Substitutions in a nanobody against an arrestin-like domain

The surface this nanobody is modelled to cover consists mostly of beta strands, with a little adjoining loop, and mixes aromatic, aliphatic and charged side chains. It belongs to an arrestin-like N-terminal domain-containing protein from Planctomycetota.

Target sequence: MIRLIGLQPTYMPGDSLEFEYRVANVDRGSIVAVECSVCWITEGKGTEDLGVHFFQRLAGDSLAAIDWSIAQKISCPLPVSPLSYEGQLLKISWCVRARFFLNDGTELMAQQPFYLGTVTREI

Starting nanobody: DVQLVESGGGLVNPGGSLRLSCAASGRTVSTLVTGWFRQAPGKEREFVVAIIRDEPIKDAVSLEGRFTISRDNAKNTVYLQINSLRPEDTAVYYCASVDINVSGPFRQPGDYDYWGQGTLVTVSS

A model of the two together, with the target as the first chain:
């Protein structure tokens, strides 16, 4: 089970997005790669489009040195565009993804949406 | 040992399109992360886009949607499609690669082990 920790529901452009991820109930020796990304998806222009703003892959010796008893931290600056948007003809959604690739070919994924905008959303 | 050869550069009018090719030898492109960088005169080498497996790694330059990366495993080649060319796209474009199982963000020149010689793209007025 992958858990994403420390993500806020809303950020402003230029904020530093910081989060941690942890894994539980997985044979840690079975993990062959881990990928983390901060990305956005557009909908409503005929097809979905995906943009990856931040990407990190851990594999090999770097992965083997990881102490999984400690949460793994990610920090990246957020851009000024594209902003989150929910219109009738276009939707732009931001999220964080963490993907674990296992030696039996299975993949575990956690995903957490967030809002990127110039004004804090009202409750 | 991996060798990369770029091609497809040339002189093009604004608003035009080009497809750059990065032909690899020594290893199959499916075992590599492959990226494109560009360097305009007097500027530092700038990350454009990369591909890992079938997912693009994008940056502010590629976020405009004018740059599309793809991979053809049968031809052992990675392509960069550049649309709606602008004079500011004038640069030498470099293909770079690194083993897919190496950790890293893959956005900096130092993340890549293998480099092509570059292909010049000139966008005239």
């Amino acid at each position: 089970m992958i858990r994403l920790i420390g993500l806020q529901p809303t950020y402003m452009p230029g904020d530093s997005l910081e989060f941690e991820y942890r894994v539980a109930n997985v044979d840690r020796g079975s993990i062959v790669a881990v990928e983390c990304s901060v990305c956005w998806i557009t909908e409503g222009k005929g097809t979905e489009d995906l943009g990856v703003h931040f990407f990190q892959r851990l594999a090999g010796d770097s992965l083997a040195a990881i102490d999984w008893s400690i949460a793994q931290k990610i920090s990246c600056p957020l851009p000024v565009s594209p902003l989150s948007y929910e219109g009738q003809l276009l939707k732009i959604s931001w999220c964080v993804r963490a993907r674990f690739f296992l030696n039996d070919g299975t993949e575990l994924m956690a995903q957490q949406p967030f809002y990127l905008g110039t004004v804090t959303r009202e409750i | 040992d991996v060798q990369l050869v770029e091609s497809g550069g040339g002189l093009v009018n604004p608003g035009g399109s080009l497809r750059l090719s990065c032909a690899a030898s020594g290893r199959t492109v499916s075992t590599l992360v492959t990226g494109w960088f560009r360097q305009a005169p007097g500027k530092e080498r700038e990350f454009v886009v990369a591909i890992i497996r079938d997912e693009p790694i994008k940056d502010a330059v590629s976020l405009e949607g004018r740059f599309t990366i793809s991979r053809d495993n049968a031809k052992n080649t990675v392509y960069l499609q550049i649309n709606s060319l602008r004079p500011e796209d004038t640069a030498v474009y470099y293909c770079a690669s690194v083993d897919i199982n190496v950790s890293g963000p893959f956005r900096q020149p130092g993340d890549y082990d293998y480099w092509g010689q570059g292909t010049l793209v000139t966008v005239s007025s």

Nothing here is measured: the structures are predicted, and each effect comes from comparing the computed interfaces. Residues are numbered sequentially along each chain, without an antibody numbering scheme. The starting design is the first lead, and the prediction cannot place it reliably on the target.

Round 1 changes the binder's Ser103 to Pro in CDR3, where the serine has no established contact. The substitution is computed to be unfavorable. Proline restricts the backbone, but the placement remains too uncertain to say whether that matters.

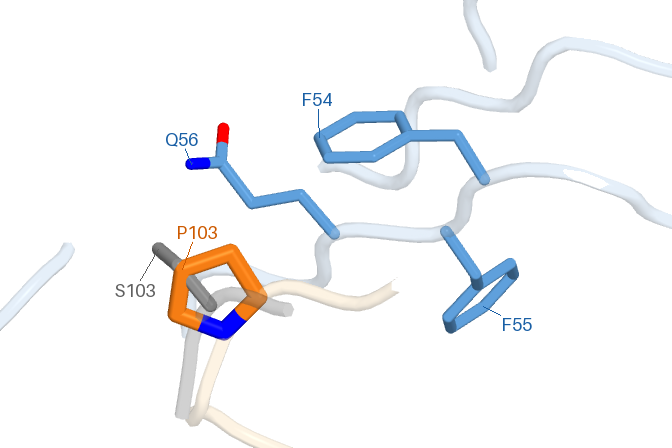
Ser103 to Pro near target Phe54, Phe55 and Gln56, with the old binder overlaid on the new pose, the old side chain gray, the new one orange and target residues blue. These views use one predicted model apiece and draw its polar contacts as dashes; only those that persist from model to model count as bonds in the text.

Round 2 combines Asn101 to Asp with Ser103 to Tyr, at CDR3 positions without known partners. The pair comes out behind in the prediction. The pose is still unsettled, and the added charge cannot be judged separately from the added ring.

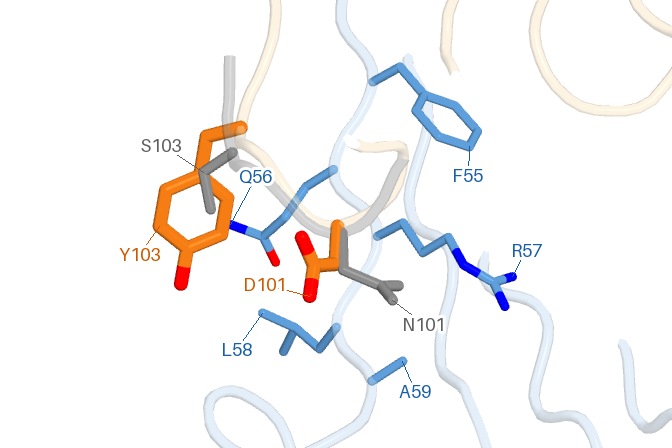
Asn101 to Asp and Ser103 to Tyr, overlaid near target Phe55, Gln56, Arg57, Leu58 and Ala59.

Round 3 moves to the binder's CDR2 with Ile52 to Tyr and Arg53 to Lys, neither original residue having a dependable contact. The modelled interface deteriorates. One side chain grows and the other keeps its charge, but no trustworthy pose emerges to explain the loss.

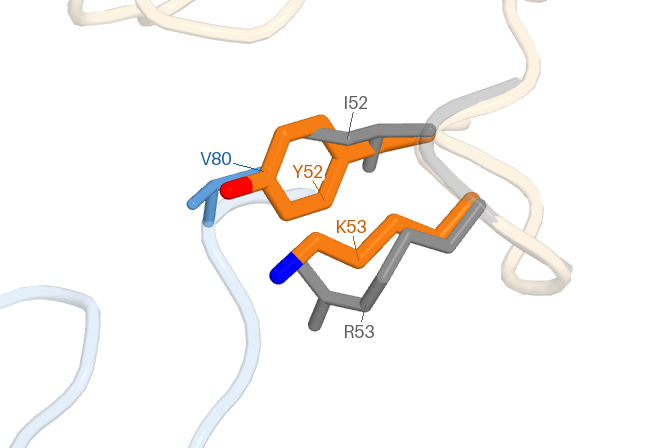
Ile52 to Tyr and Arg53 to Lys, overlaid near target Val80.

In round 4, the binder's Pro56 to Asp replaces a rigid CDR2 residue whose partners are undetermined. The modelled interaction gets weaker. Aspartate adds charge and backbone freedom, though where it sits on the target remains unclear.

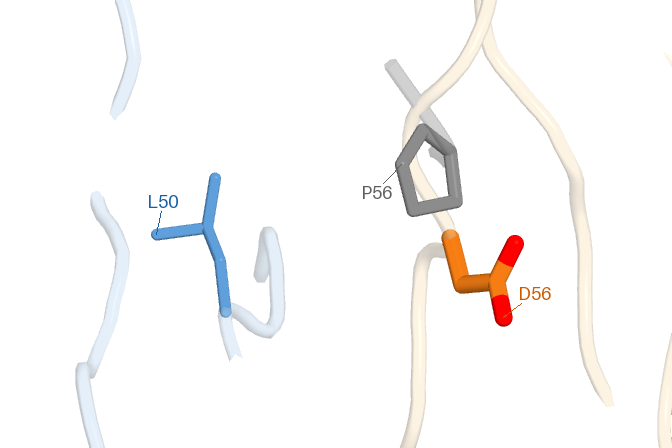
Pro56 to Asp beside target Leu50.

Round 5 tries Lys58 to Ser, also in CDR2 and also without a defined contact. This design falls behind in the prediction. It gives up a long, positive side chain, and its placement is still in doubt.

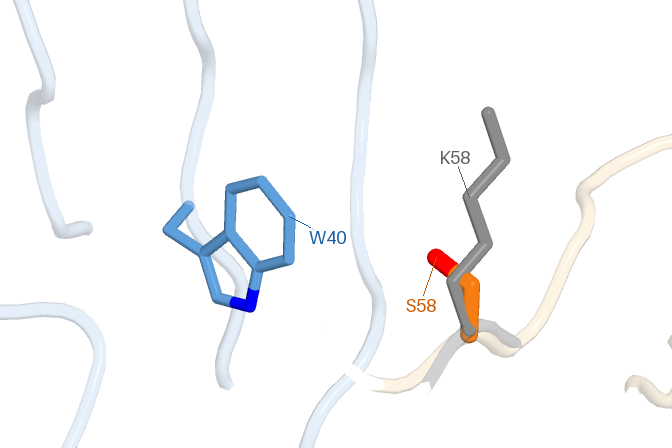
Lys58 to Ser, overlaid near target Trp40.

Round 6 makes Gly104 to Ile in CDR3, where the glycine has no assigned partner. The result is computed to be unfavorable. A branched residue allows fewer backbone shapes than glycine, but without a reliable pose that explanation is only a guess.

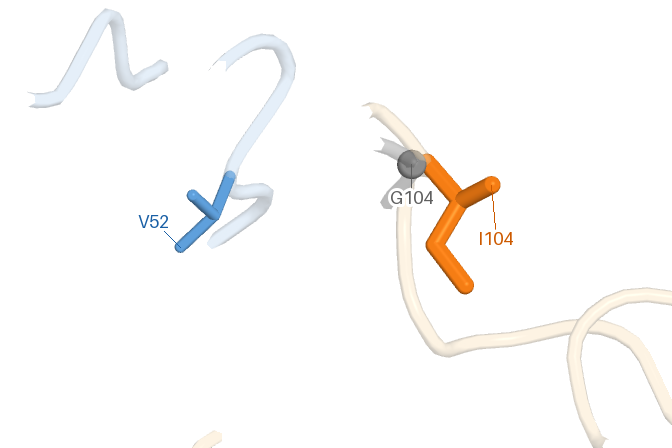
Gly104 to Ile, overlaid near target Val52.

Round 7 takes the binder's Arg53 to Ala, with the arginine's contacts unresolved. The modelled interaction weakens. Most of the side chain and its charge are gone, and the prediction still cannot settle on a site.

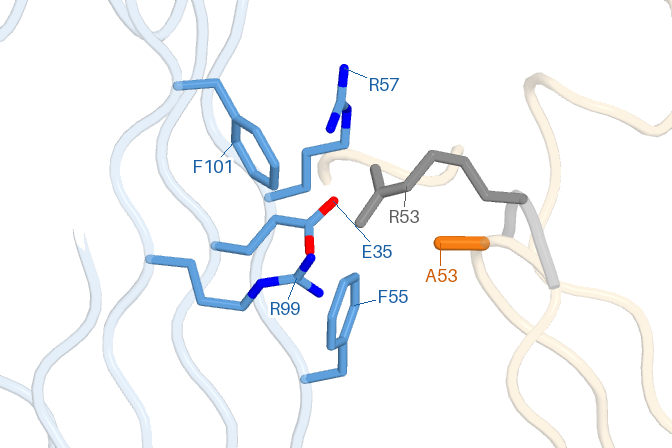
Arg53 to Ala near target Glu35, Phe55, Arg57, Arg99 and Phe101.

Round 8 exchanges a CDR3 ring of uncertain position for a charge, Phe106 to Arg. The variant comes out behind in the prediction. It loses hydrophobic surface and gains no credible pose.

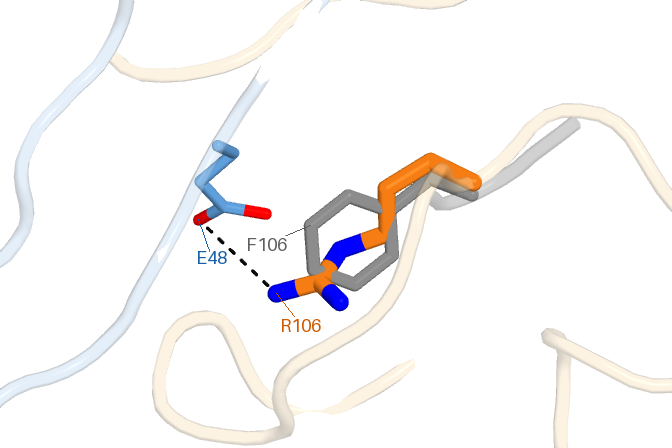
Phe106 to Arg, overlaid near target Glu48.

Round 9 changes the binder's Ile52 to Asp, again with no contact to go on. The modelled interface deteriorates, and no dependable contacts appear to explain why. The starting design remains the current lead.

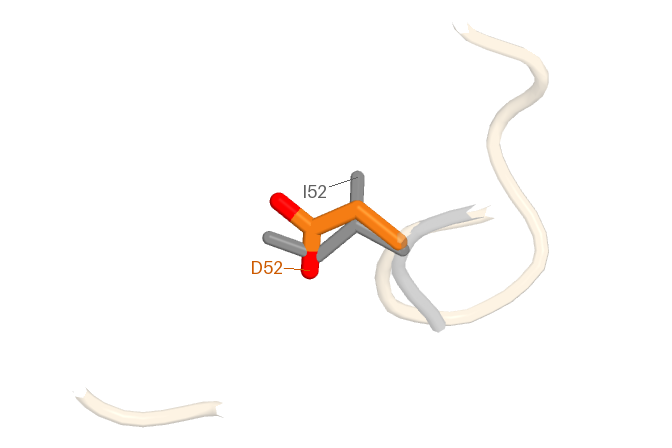
Ile52 to Asp, overlaid, with no target residue close enough to be drawn.

Round 10 makes Val33 to Ile in CDR1, where the valine has no established partner. The modelled interaction gets much stronger, and this design becomes the current lead. The nanobody now takes a well-defined pose, with Ile33 resting against the target's Phe55. Isoleucine is only one carbon larger, and the extra reach plausibly completes a hydrophobic fit around that ring.

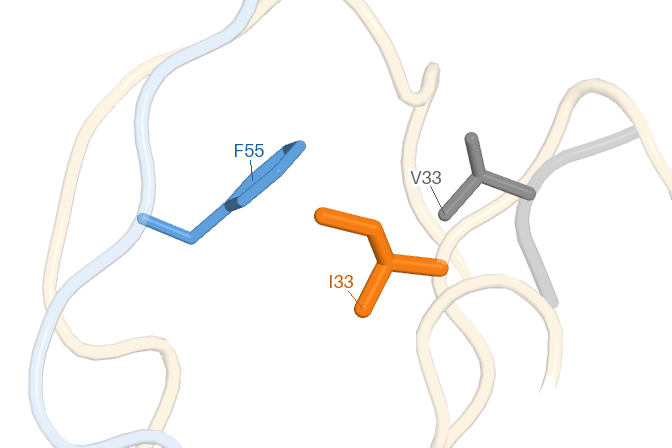
Val33 to Ile beside target Phe55.

Round 11 pairs Ser103 to Pro with Asp111 to Gly. In the current lead, Ser103 lies against the target's Gln56 and hydrogen bonds to it, while Asp111 makes no consistent contact. The pair comes out far behind in the prediction, and the defined pose is lost. Proline has neither a hydroxyl nor a backbone NH, so it may disrupt the contact with Gln56, although the glycine could also unsettle the loop.

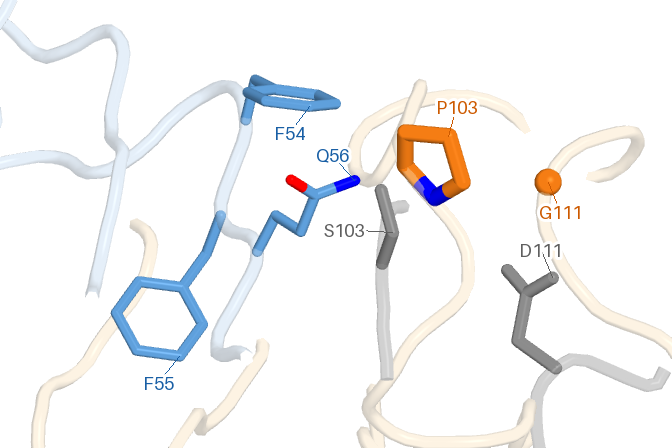
Ser103 to Pro and Asp111 to Gly, with target Phe54, Phe55 and Gln56.

Round 12 changes Val102 to Thr in CDR3, where the valine's backbone hydrogen bonds to the backbone of the target's Arg57. The modelled interface improves, and Thr102 joins Ile33 in the current lead. The same backbone bond persists, so the contacts do not explain the gain. Threonine keeps a branched shape suited to extended backbones, and its hydroxyl may be more comfortable in polar surroundings.

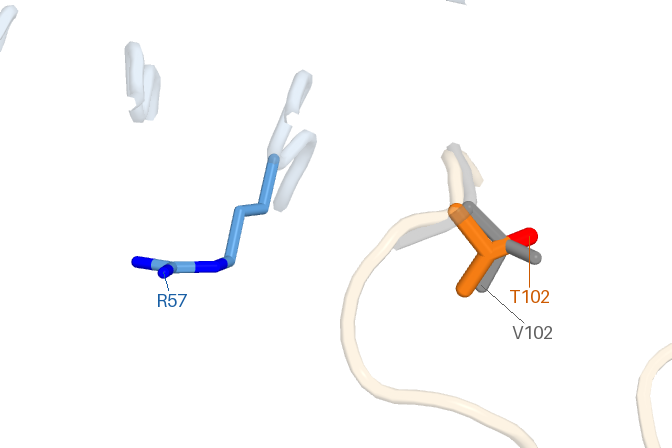
Val102 to Thr beside target Arg57.

Round 13 tests Ile57 to Leu in the binder's CDR2, where the isoleucine leans on the target's Val52. The substitution is computed to be unfavorable and is dropped. Leucine still touches Val52, and the binder's Arg53 gains packing against the target's Glu35, so no lost contact accounts for the result. Moving the branch point may subtly worsen the fit.

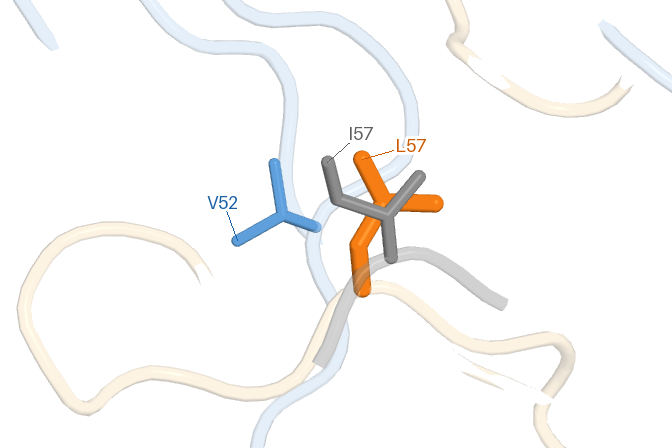
Ile57 to Leu beside target Val52.

Round 14 makes Arg53 to Ser. The binder's arginine forms a salt bridge with the target's Glu35, while lying near the positive charges of target Arg57 and Arg99. The modelled interaction gets much weaker. Serine only grazes Glu35, suggesting that the bridge is worth more than any relief from repulsion. The earlier loss with alanine agrees, though that pose was uncertain. The lysine variant also changed Ile52, so it cannot show whether another positive residue would serve.

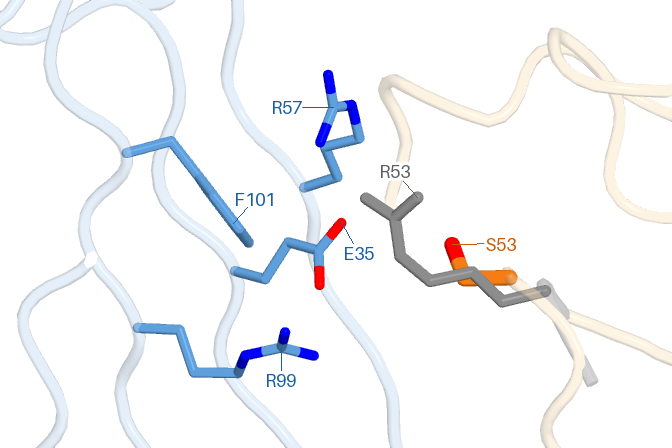
Arg53 to Ser with target Glu35, Arg57, Arg99 and Phe101.

Round 15 combines Val29 to Ile in CDR1 with Phe106 to Leu in CDR3. Val29 has no persistent target contact, whereas Phe106 sits against the target's Phe55. The pair comes out ahead in the prediction, and both enter the current lead. Ile29 likewise has no lasting partner, Leu106 keeps the Phe55 contact, and the binder's Pro105 now meets the target's Phe54. Leucine, hydrophobic unlike the arginine tried earlier, may let the loop settle closer, but neither substitution can take the credit alone.

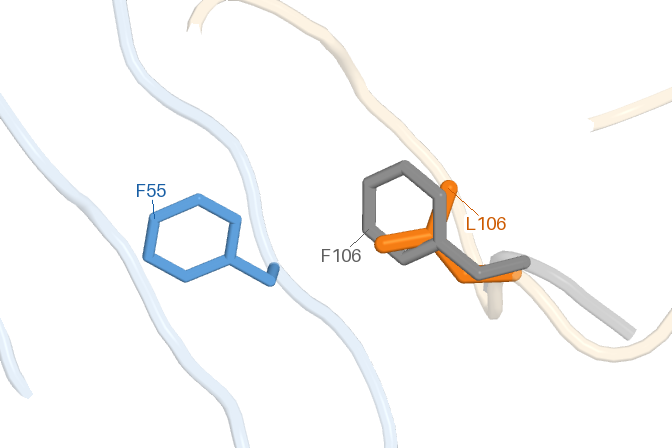
Phe106 to Leu beside target Phe55.

Round 16 makes Ser103 to Pro together with Arg107 to Gln. Ser103 contacts and hydrogen bonds to the target's Gln56, while Arg107 lies along target His53 and hydrogen bonds to the backbone of Val52 and His53. The modelled interface deteriorates sharply, leaving no reliable pose. Every design containing Pro103 has lost ground, which casts suspicion on it, but the shorter, neutral glutamine may also fail to replace the arginine's bonds.

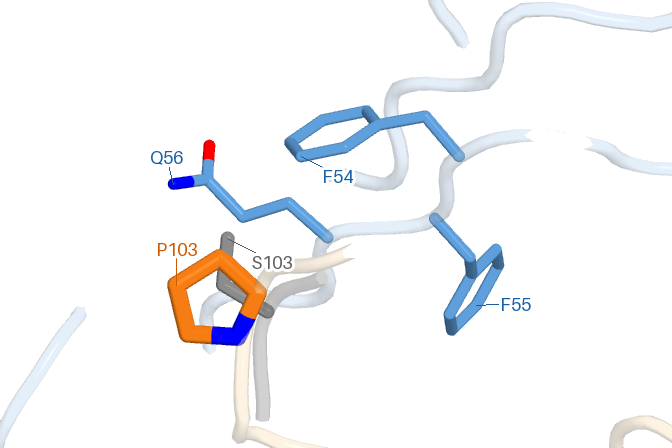
Ser103 to Pro with target Phe54, Phe55 and Gln56.

The best design overall is the lead from round 15, carrying Val29 to Ile, Val33 to Ile, Val102 to Thr and Phe106 to Leu. Its interface is confidently modelled, and it comes out far ahead of the start in the prediction.

Final nanobody: DVQLVESGGGLVNPGGSLRLSCAASGRTISTLITGWFRQAPGKEREFVVAIIRDEPIKDAVSLEGRFTISRDNAKNTVYLQINSLRPEDTAVYYCASVDINTSGPLRQPGDYDYWGQGTLVTVSS

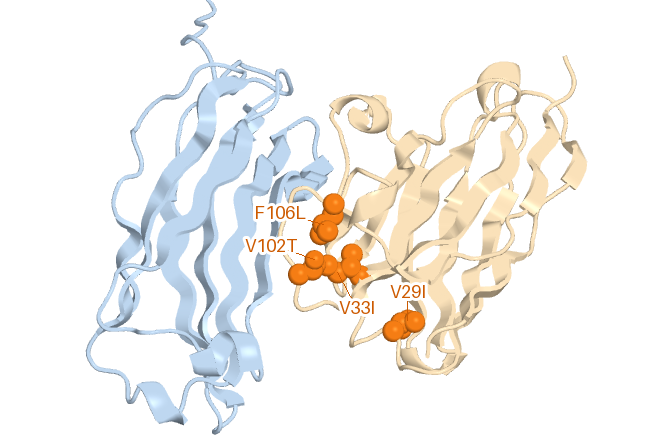
The final complex, with the target pale blue, the binder pale orange and side chains that differ from the start as orange spheres.

Against this target, the predictions favor aliphatic side chains gathered around its Phe55, supplied here by the binder's Ile33, Ile52, Ile100 and Leu106. They also favor a CDR3 that follows the target strand: Thr102 and Gly104 pair with the backbone of target Arg57 and Phe55, and polar Asn101, Ser103 and Arg107 add hydrogen bonds.

In CDR2, the favored design has the binder's Ile57 on target Val52 and salt bridges from its Arg53, Glu55 and Lys58 to target Glu35, Arg97 and Asp49, respectively. The binder's framework contributes too, with Leu63 on target Trp40 and Ala60 on target Ser81 and Pro82, although these positions are untested. The predictions argue against shortening the binder's Arg53, putting leucine at its position 57 and, less certainly, placing proline at position 103.